Residue replacements in a minibinder against a DUF4440 domain-containing protein

The target was a DUF4440 domain-containing protein from Bacteria candidate phyla.

Target sequence: MKDEKWGEVLDRILTNFKVLSREQTKEGVSDIETLIFEAPIGKIKMVRTVKPVVLDKKIIGAHRRGKSAAQYEYIYSPDEKSSTLAVYREVGGEWEAVDADNLIK

Starting binder sequence: QEEEEEEEREEIREEEIEIIQSFYRRLKRIARRSGGPFFRRIARRILRILQFLFLYLLLREIQEDQ

Modelled complex:
């Protein structure tokens, strides 16, 4: 979901629902925006993750005798980004994925 | 031809959302003015139904985008 579309979605949420939380964080190379708001079916959480596109992955460090784990270094695009939007509903104190198909049962 | 059909669908969808939001704003005004306990309860129930519809339409749009 591009920034323009997210801005439209965000504005509609702010207009029509009570927003409980809005946070922006960074985890490694990823920018994460989390929105929690009240809806008739309970709390809804939307998590938008924006990260650079991975161009390459290479192994760093040599394997030692008796050691099986490998470590990786990621090569990222300087200007290409990817973004995802995950939507959850709070059920029994836990977040469950929600979409339009499972909303109307 | 395909691009033209997609633009028409987006225009219809936007029109539907605008109509619903206009109705939502009107109902909020009625509920605020306080026409008595009975009418406030009916308006509040309709507002919750409209919120559910907004959420449904929003989720469909997100789903189509991804």
């Amino acid at each position: 979901m591009k920034d323009e579309k997210w801005g439209e979605v965000l504005d509609r949420i702010l207009t029509n629902f009570k927003v409980l939380s809005r946070e922006q964080t960074k985890e490694g190379v990823s920018d994460i925006e989390t929105l929690i708001f009240e809806a008739p079916i309970g709390k809804i959480k939307m998590v938008r993750t924006v990260k650079p596109v991975v161009l390459d992955k290479k192994i760093i460090g040599a394997h030692r005798r008796g050691k099986s784990a490998a470590q990786y270094e990621y090569i990222y695009s300087p200007d290409e980004k990817s973004s995802t939007l995950a939507v959850y509903r709070e059920v029994g104190g836990e977040w469950e994925a929600v979409d339009a198909d499972n909303l109307i049962k | 031809q395909e691009e033209e059909e997609e633009e028409e669908r987006e225009e219809i969808r936007e029109e539907e959302i605008e109509i619903i939001q206009s109705f939502y704003r009107r109902l909020k005004r009625i509920a605020r003015r306080s026409g008595g306990p009975f009418f406030r309860r009916i308006a509040r129930r309709i507002l919750r139904i409209l919120q559910f519809l907004f959420l449904y339409l929003l989720l469909r749009e997100i789903q189509e985008d991804q």

All structures and outcomes described here were predicted computationally, and none was tested by experiment.

1. The replacement L59->R, in the binder's second helix, was predicted to be strongly deleterious. In the parent, meaning the best design so far, L59 lay against target V87, D99, A100 and L103, whereas the mutant could not be placed reliably on the target. A long, charged side chain probably suited this largely nonpolar patch poorly, despite the nearby aspartate. The starting design remained the parent.

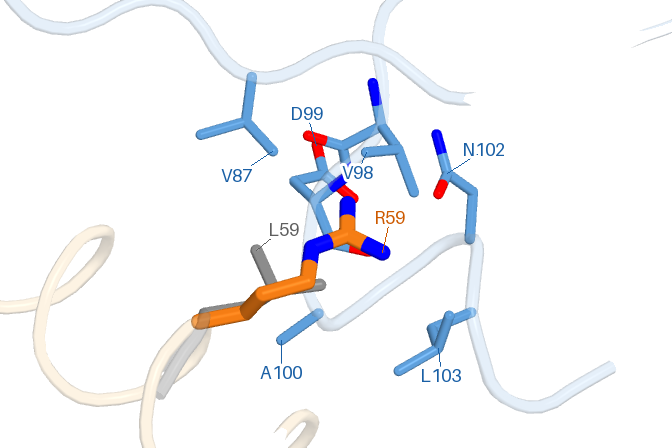
L59->R superimposed on the parent's pose near target V87, D99, A100 and L103, with the old side chain gray, the new one orange and target residues blue. In every panel, a dashed line is a polar contact in that particular model; the text follows the consensus of the predictions, so the two can differ.

2. R48->D, earlier in the second helix, was predicted to be neutral. Arginine and aspartate each only grazed target P40, which may explain why reversing the charge mattered so little. The replacement was not kept.

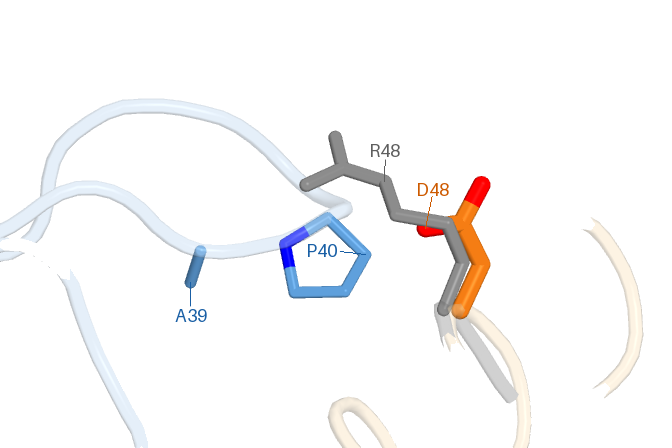
R48->D beside target A39 and P40.

3. With R48->V and L58->F together, the modelled interface deteriorated sharply. Binder L58 had rested on V9 and I13 of a target helix, and the mutant had no dependable binding geometry. The rigid aromatic ring may have fitted badly there, although an effect of valine at the peripheral position 48 could not be excluded. Both replacements were dropped.

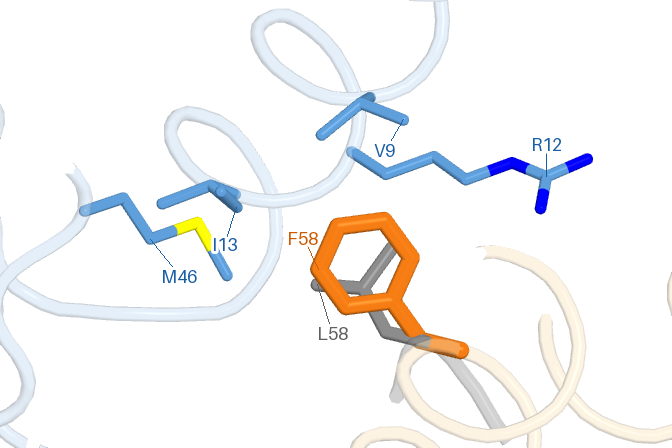
L58->F among target V9, R12, I13 and M46.

4. Pairing L55->I with L58->M was predicted to be deleterious. Binder L55 had nestled among target F37, I41, I44 and L103, one helical turn from L58, but the mutant's position on the target was uncertain. Both new side chains were still hydrophobic, suggesting that shape also mattered at one or both sites: isoleucine branches closer to the backbone, and methionine is longer and more flexible. The parent was retained.

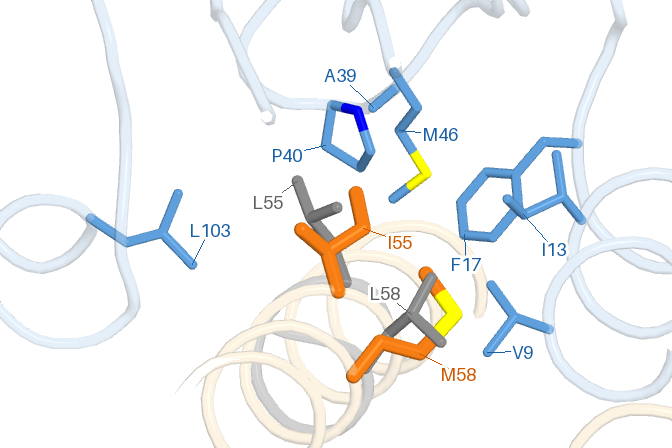
L55->I and L58->M with target V9, I13, F17, M46 and L103.

5. The modelled interface deteriorated greatly on introducing F54->Y and L59->Y. Binder F54 had touched target N16 and F17, and no reliable complex emerged to show what either tyrosine did. A bulky ring with a polar tip may have been a poor substitute for L59 beside target V87 and L103, but the two effects were not separated. Neither replacement was kept.

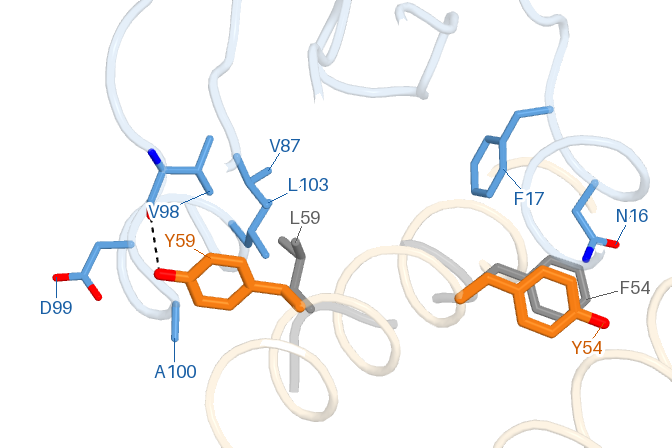
F54->Y and L59->Y with target N16, F17, V87, A100 and L103.

6. The combination of L59->P and E61->Y was predicted to be highly deleterious. Binder E61 had formed salt bridges with target K5 and R12, which tyrosine could not reproduce. Proline, which lacks a backbone amide hydrogen, probably disturbed the second helix as well as shortening the side chain at 59. The mutant found no convincing placement and was discarded.

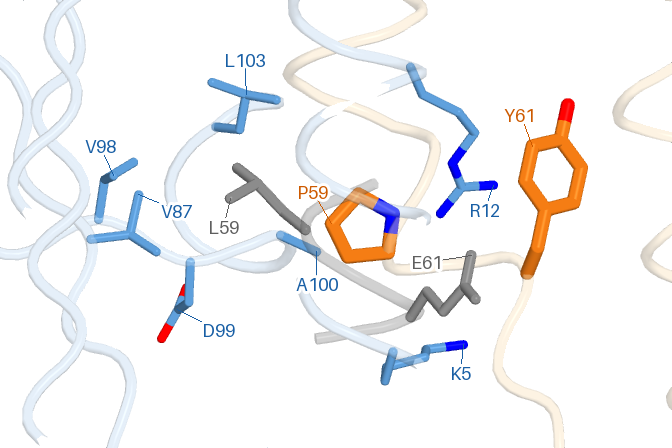
L59->P and E61->Y superimposed on the parent's pose near target K5, R12, V87 and L103.

7. When R48->D was combined with E61->A, the modelled interface deteriorated. The mutant's binding mode was uncertain, but R48->D alone had been neutral, which pointed to position 61. The salt bridges from E61 to target K5 and R12 apparently outweighed any repulsion from target E8 nearby. The parent stayed unchanged.

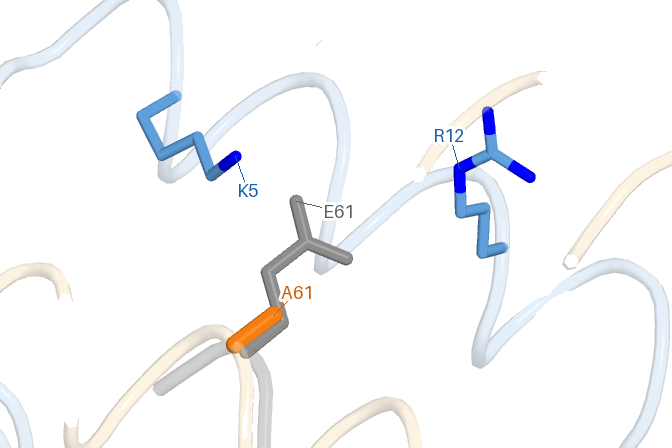
E61->A near target K5 and R12.

8. The single replacement F54->L, in the second helix, was predicted to be strongly beneficial. Phenylalanine had contacted target N16 and F17, while leucine touched only N16, and binder I62 newly reached target V9. The smaller side chain may have let the helix settle more favorably, though these modest contact changes did not account for so large a gain. This mutant became the parent.

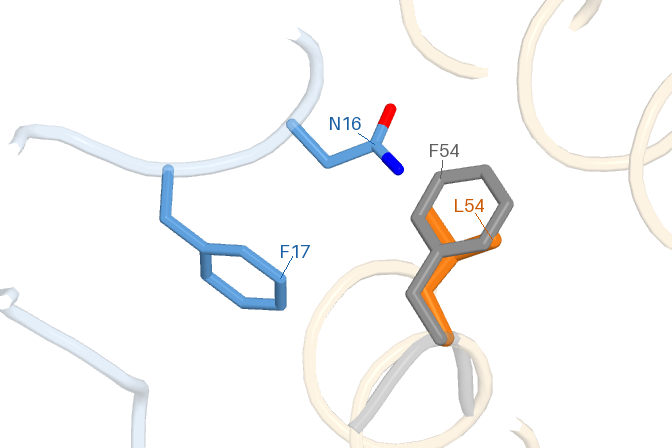
F54->L beside target N16 and F17.

9. L58->D with Q66->G made the modelled interface deteriorate severely. In the parent, L58 lay along target V9, R12 and I13, while the terminal Q66 touched target L85 and hydrogen-bonded to its backbone. The mutant could not be positioned with confidence. Burying a carboxylate against nonpolar residues, losing the terminal side chain, or both could have been responsible, and the pair was dropped.

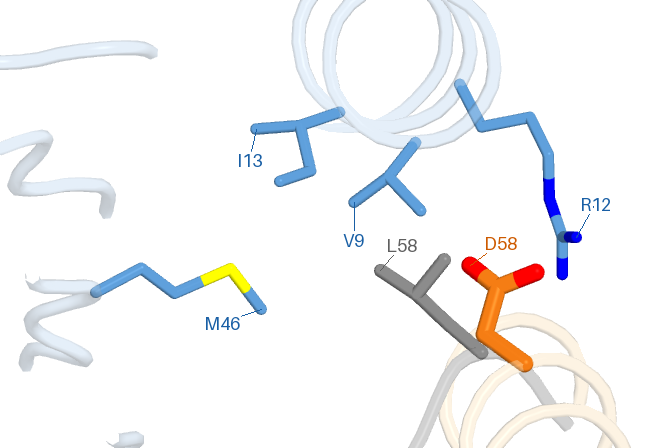
L58->D superimposed on the parent's pose near target V9, R12, I13 and M46.

10. The modelled interface improved with Q21->E in the first helix and R44->Q in the second. Glutamate kept the hydrogen bond that Q21 had made to target N16 and added packing and a salt bridge with target R12. Elsewhere, binder E10 paired with target K5 and binder L54 reached target F17, while binder L58 lost contact with target V9 and I13. Position 44 had no lasting contact in either form, so charge pairing at 21 was a plausible explanation, although it was not tested alone. Both replacements passed into the new parent.

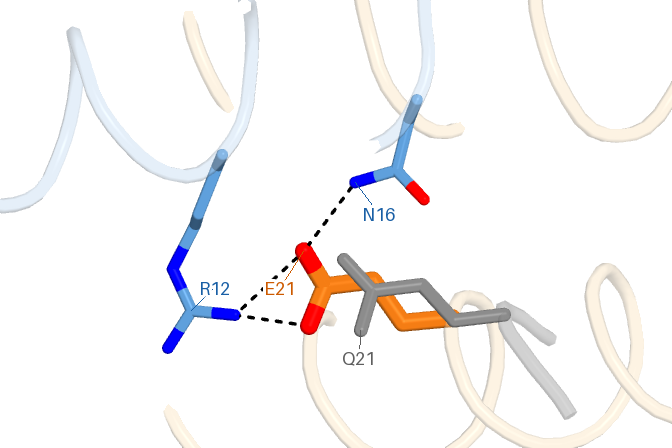
Q21->E beside target R12 and N16.

11. Together, I17->M and L59->I were predicted to be neutral. Methionine, in the first helix, leaned on target R12 as isoleucine had, and I59 preserved the contacts with target V87, D99, A100 and L103. Position 59 thus seemed to accept an aliphatic residue of leucine's size, in contrast to the arginine, tyrosine and proline of earlier mutants. The parent was kept.

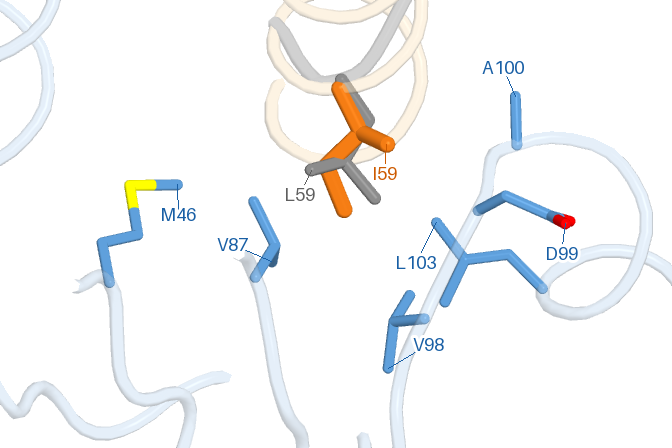
L59->I among target M46, V87, D99, A100 and L103.

12. F38->R plus R48->D left the modelled interface essentially unchanged. Binder position 38, in the second helix, made no persistent contact before or after. Aspartate at 48 touched target P40 just as arginine had, and the loss of contact between binder F52 and that proline carried no evident cost. Neither replacement was adopted.

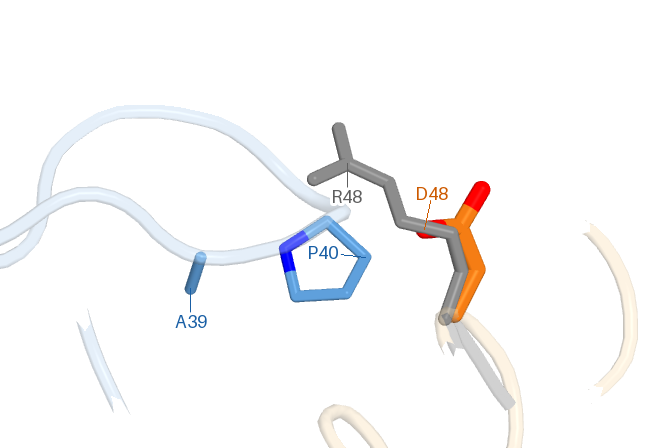
R48->D near target A39 and P40.

13. A mutant bearing F52->Y and L55->F showed a large deterioration of the modelled interface. Y52 gained a hydrogen bond to the backbone of target L103 but lost contact with target I104. F55 kept all of leucine's partners and also reached target F17, A39 and V98, while binder L54 parted from target F17 and binder L58 from target R12. Additional contacts therefore did not ensure a better fit. The ring at 55 may have crowded the site, or the hydroxyl at 52 may have been costly to bury. The mutant was set aside.

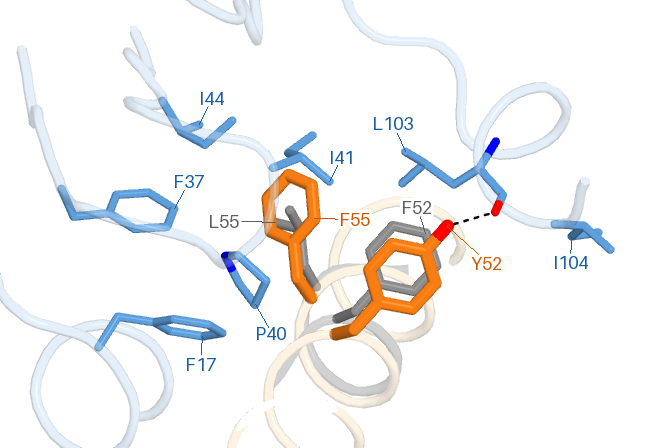
F52->Y and L55->F with target F17, F37, I41, I44, L103 and I104.

14. L54->A and Q63->N were jointly predicted to be very deleterious. Alanine still touched target N16 but no longer reached F17. Binder Q63 had lain against target D99 and A100 and hydrogen-bonded to the A100 backbone, whereas asparagine, one methylene shorter, held no consistent contact. Either shortening could have caused the decline, which a new hydrogen bond from binder Y24 to the backbone of target N16 did not offset. The parent was retained.

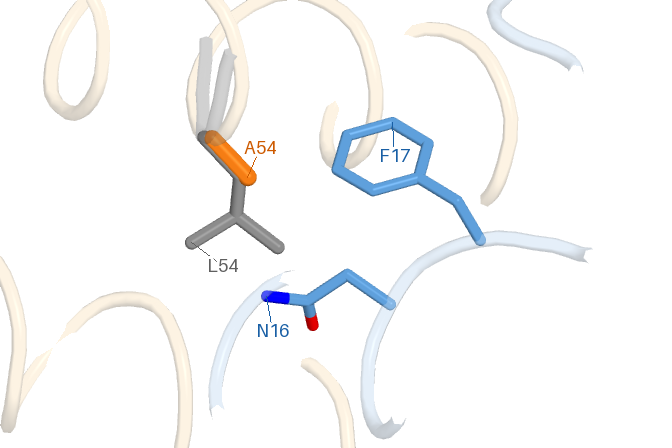
L54->A beside target N16 and F17.

15. The predicted effect of Y56->W with I62->L was neutral. Tryptophan stayed against target A100 and L103 and added a hydrogen bond to the A100 backbone. L62 kept target M1, M46 and L85 as neighbors and extended to W6 and V9. Both sites appeared to tolerate a related side chain, but the contacts did not explain the absence of a gain. The pair was not carried forward.

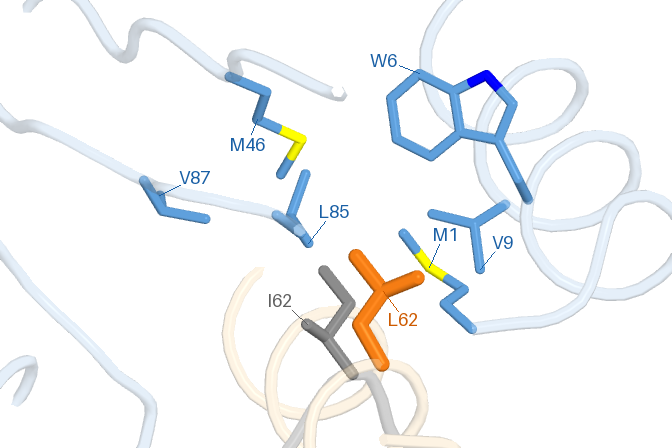
I62->L among target M1, W6, V9, M46 and L85.

16. E2->S, in the N-terminal loop, together with I17->M was predicted to be beneficial. Position 2 had no stable contact in either form, and M17 rested on target R12 as I17 had. Binder L58 regained target V9, and binder E14 was no longer close to the like-charged target E8. These indirect shifts may have helped, but neither replacement could be credited alone, particularly as I17->M had been neutral alongside L59->I. This mutant became the parent.

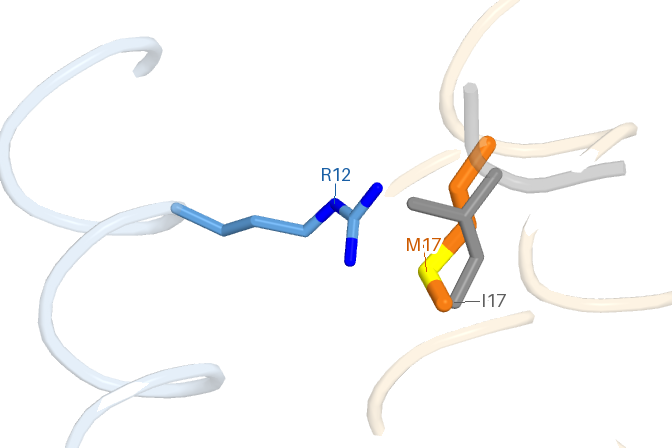
I17->M beside target R12.

17. With E4->A and Q63->K, the modelled interface deteriorated. Position 4, in the first helix, did not engage the target in either form. Lysine made a salt bridge with target D101 but gave up glutamine's hydrogen bonds to that residue and to the target A100 backbone, and binder R60 also lost touch with A100. As with Q63->N, the result suggested that the backbone hydrogen bond was valuable, though neither mutant isolated it. The parent was kept.

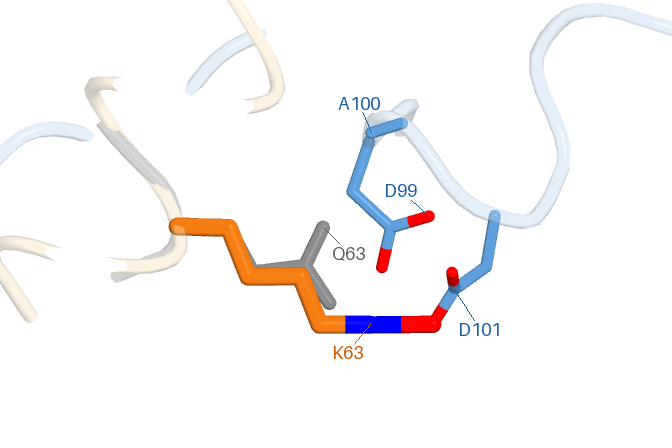
Q63->K near target D99, A100 and D101.

18. R48->D, made alone in the current parent, was predicted to be neutral. Either side chain lay against target P40, an uncharged partner that presumably had little preference between them. The replacement was not adopted.

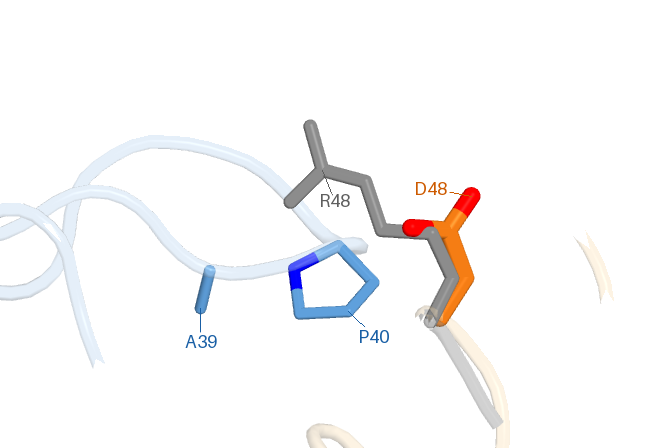
R48->D next to target A39 and P40.

The best design overall was mutant 16, which carried E2->S, I17->M, Q21->E, R44->Q and F54->L. Its interface was modelled with confidence and was greatly improved over that of the starting design.

Final binder sequence: QSEEEEEEREEIREEEMEIIESFYRRLKRIARRSGGPFFRRIAQRILRILQFLLLYLLLREIQEDQ

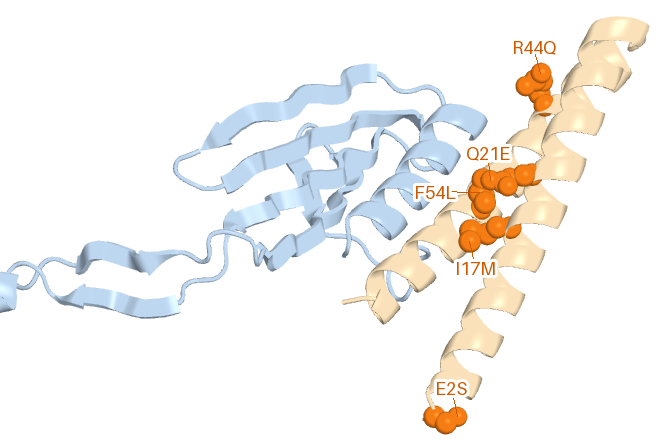
The whole final complex, with the target pale blue, the binder pale orange and the side chains that differ from the start as orange spheres.

Against this target, the predictions favored a second helix with a closely fitted hydrophobic face. Binder F52, L55, Y56 and L59 gathered around target L103, with L55 also reaching target F37, I41 and I44, while binder L58 met target V9 and R12 and binder I62 met target M1 and L85. Leucine in place of phenylalanine at 54 gave the only gain traceable to a single replacement. Leucine was also the best-supported choice at 55 and 58, whereas tryptophan at 56, isoleucine at 59 and leucine at 62 were tolerated.

Around that face, the predictions favored glutamates at binder positions 14, 21 and 61 opposite target R12 and K5, and glutamines at 51, 63 and 66 that hydrogen-bonded to the target backbone at N16, A100 and L85, respectively. Charge at binder position 48 mattered little. The clearest thing to avoid was arginine at 59. Double mutants also argued, less directly, against aromatic rings at 55, 58 and 59, aspartate at 58, proline at 59, alanine at 54, and giving up E61 or Q63.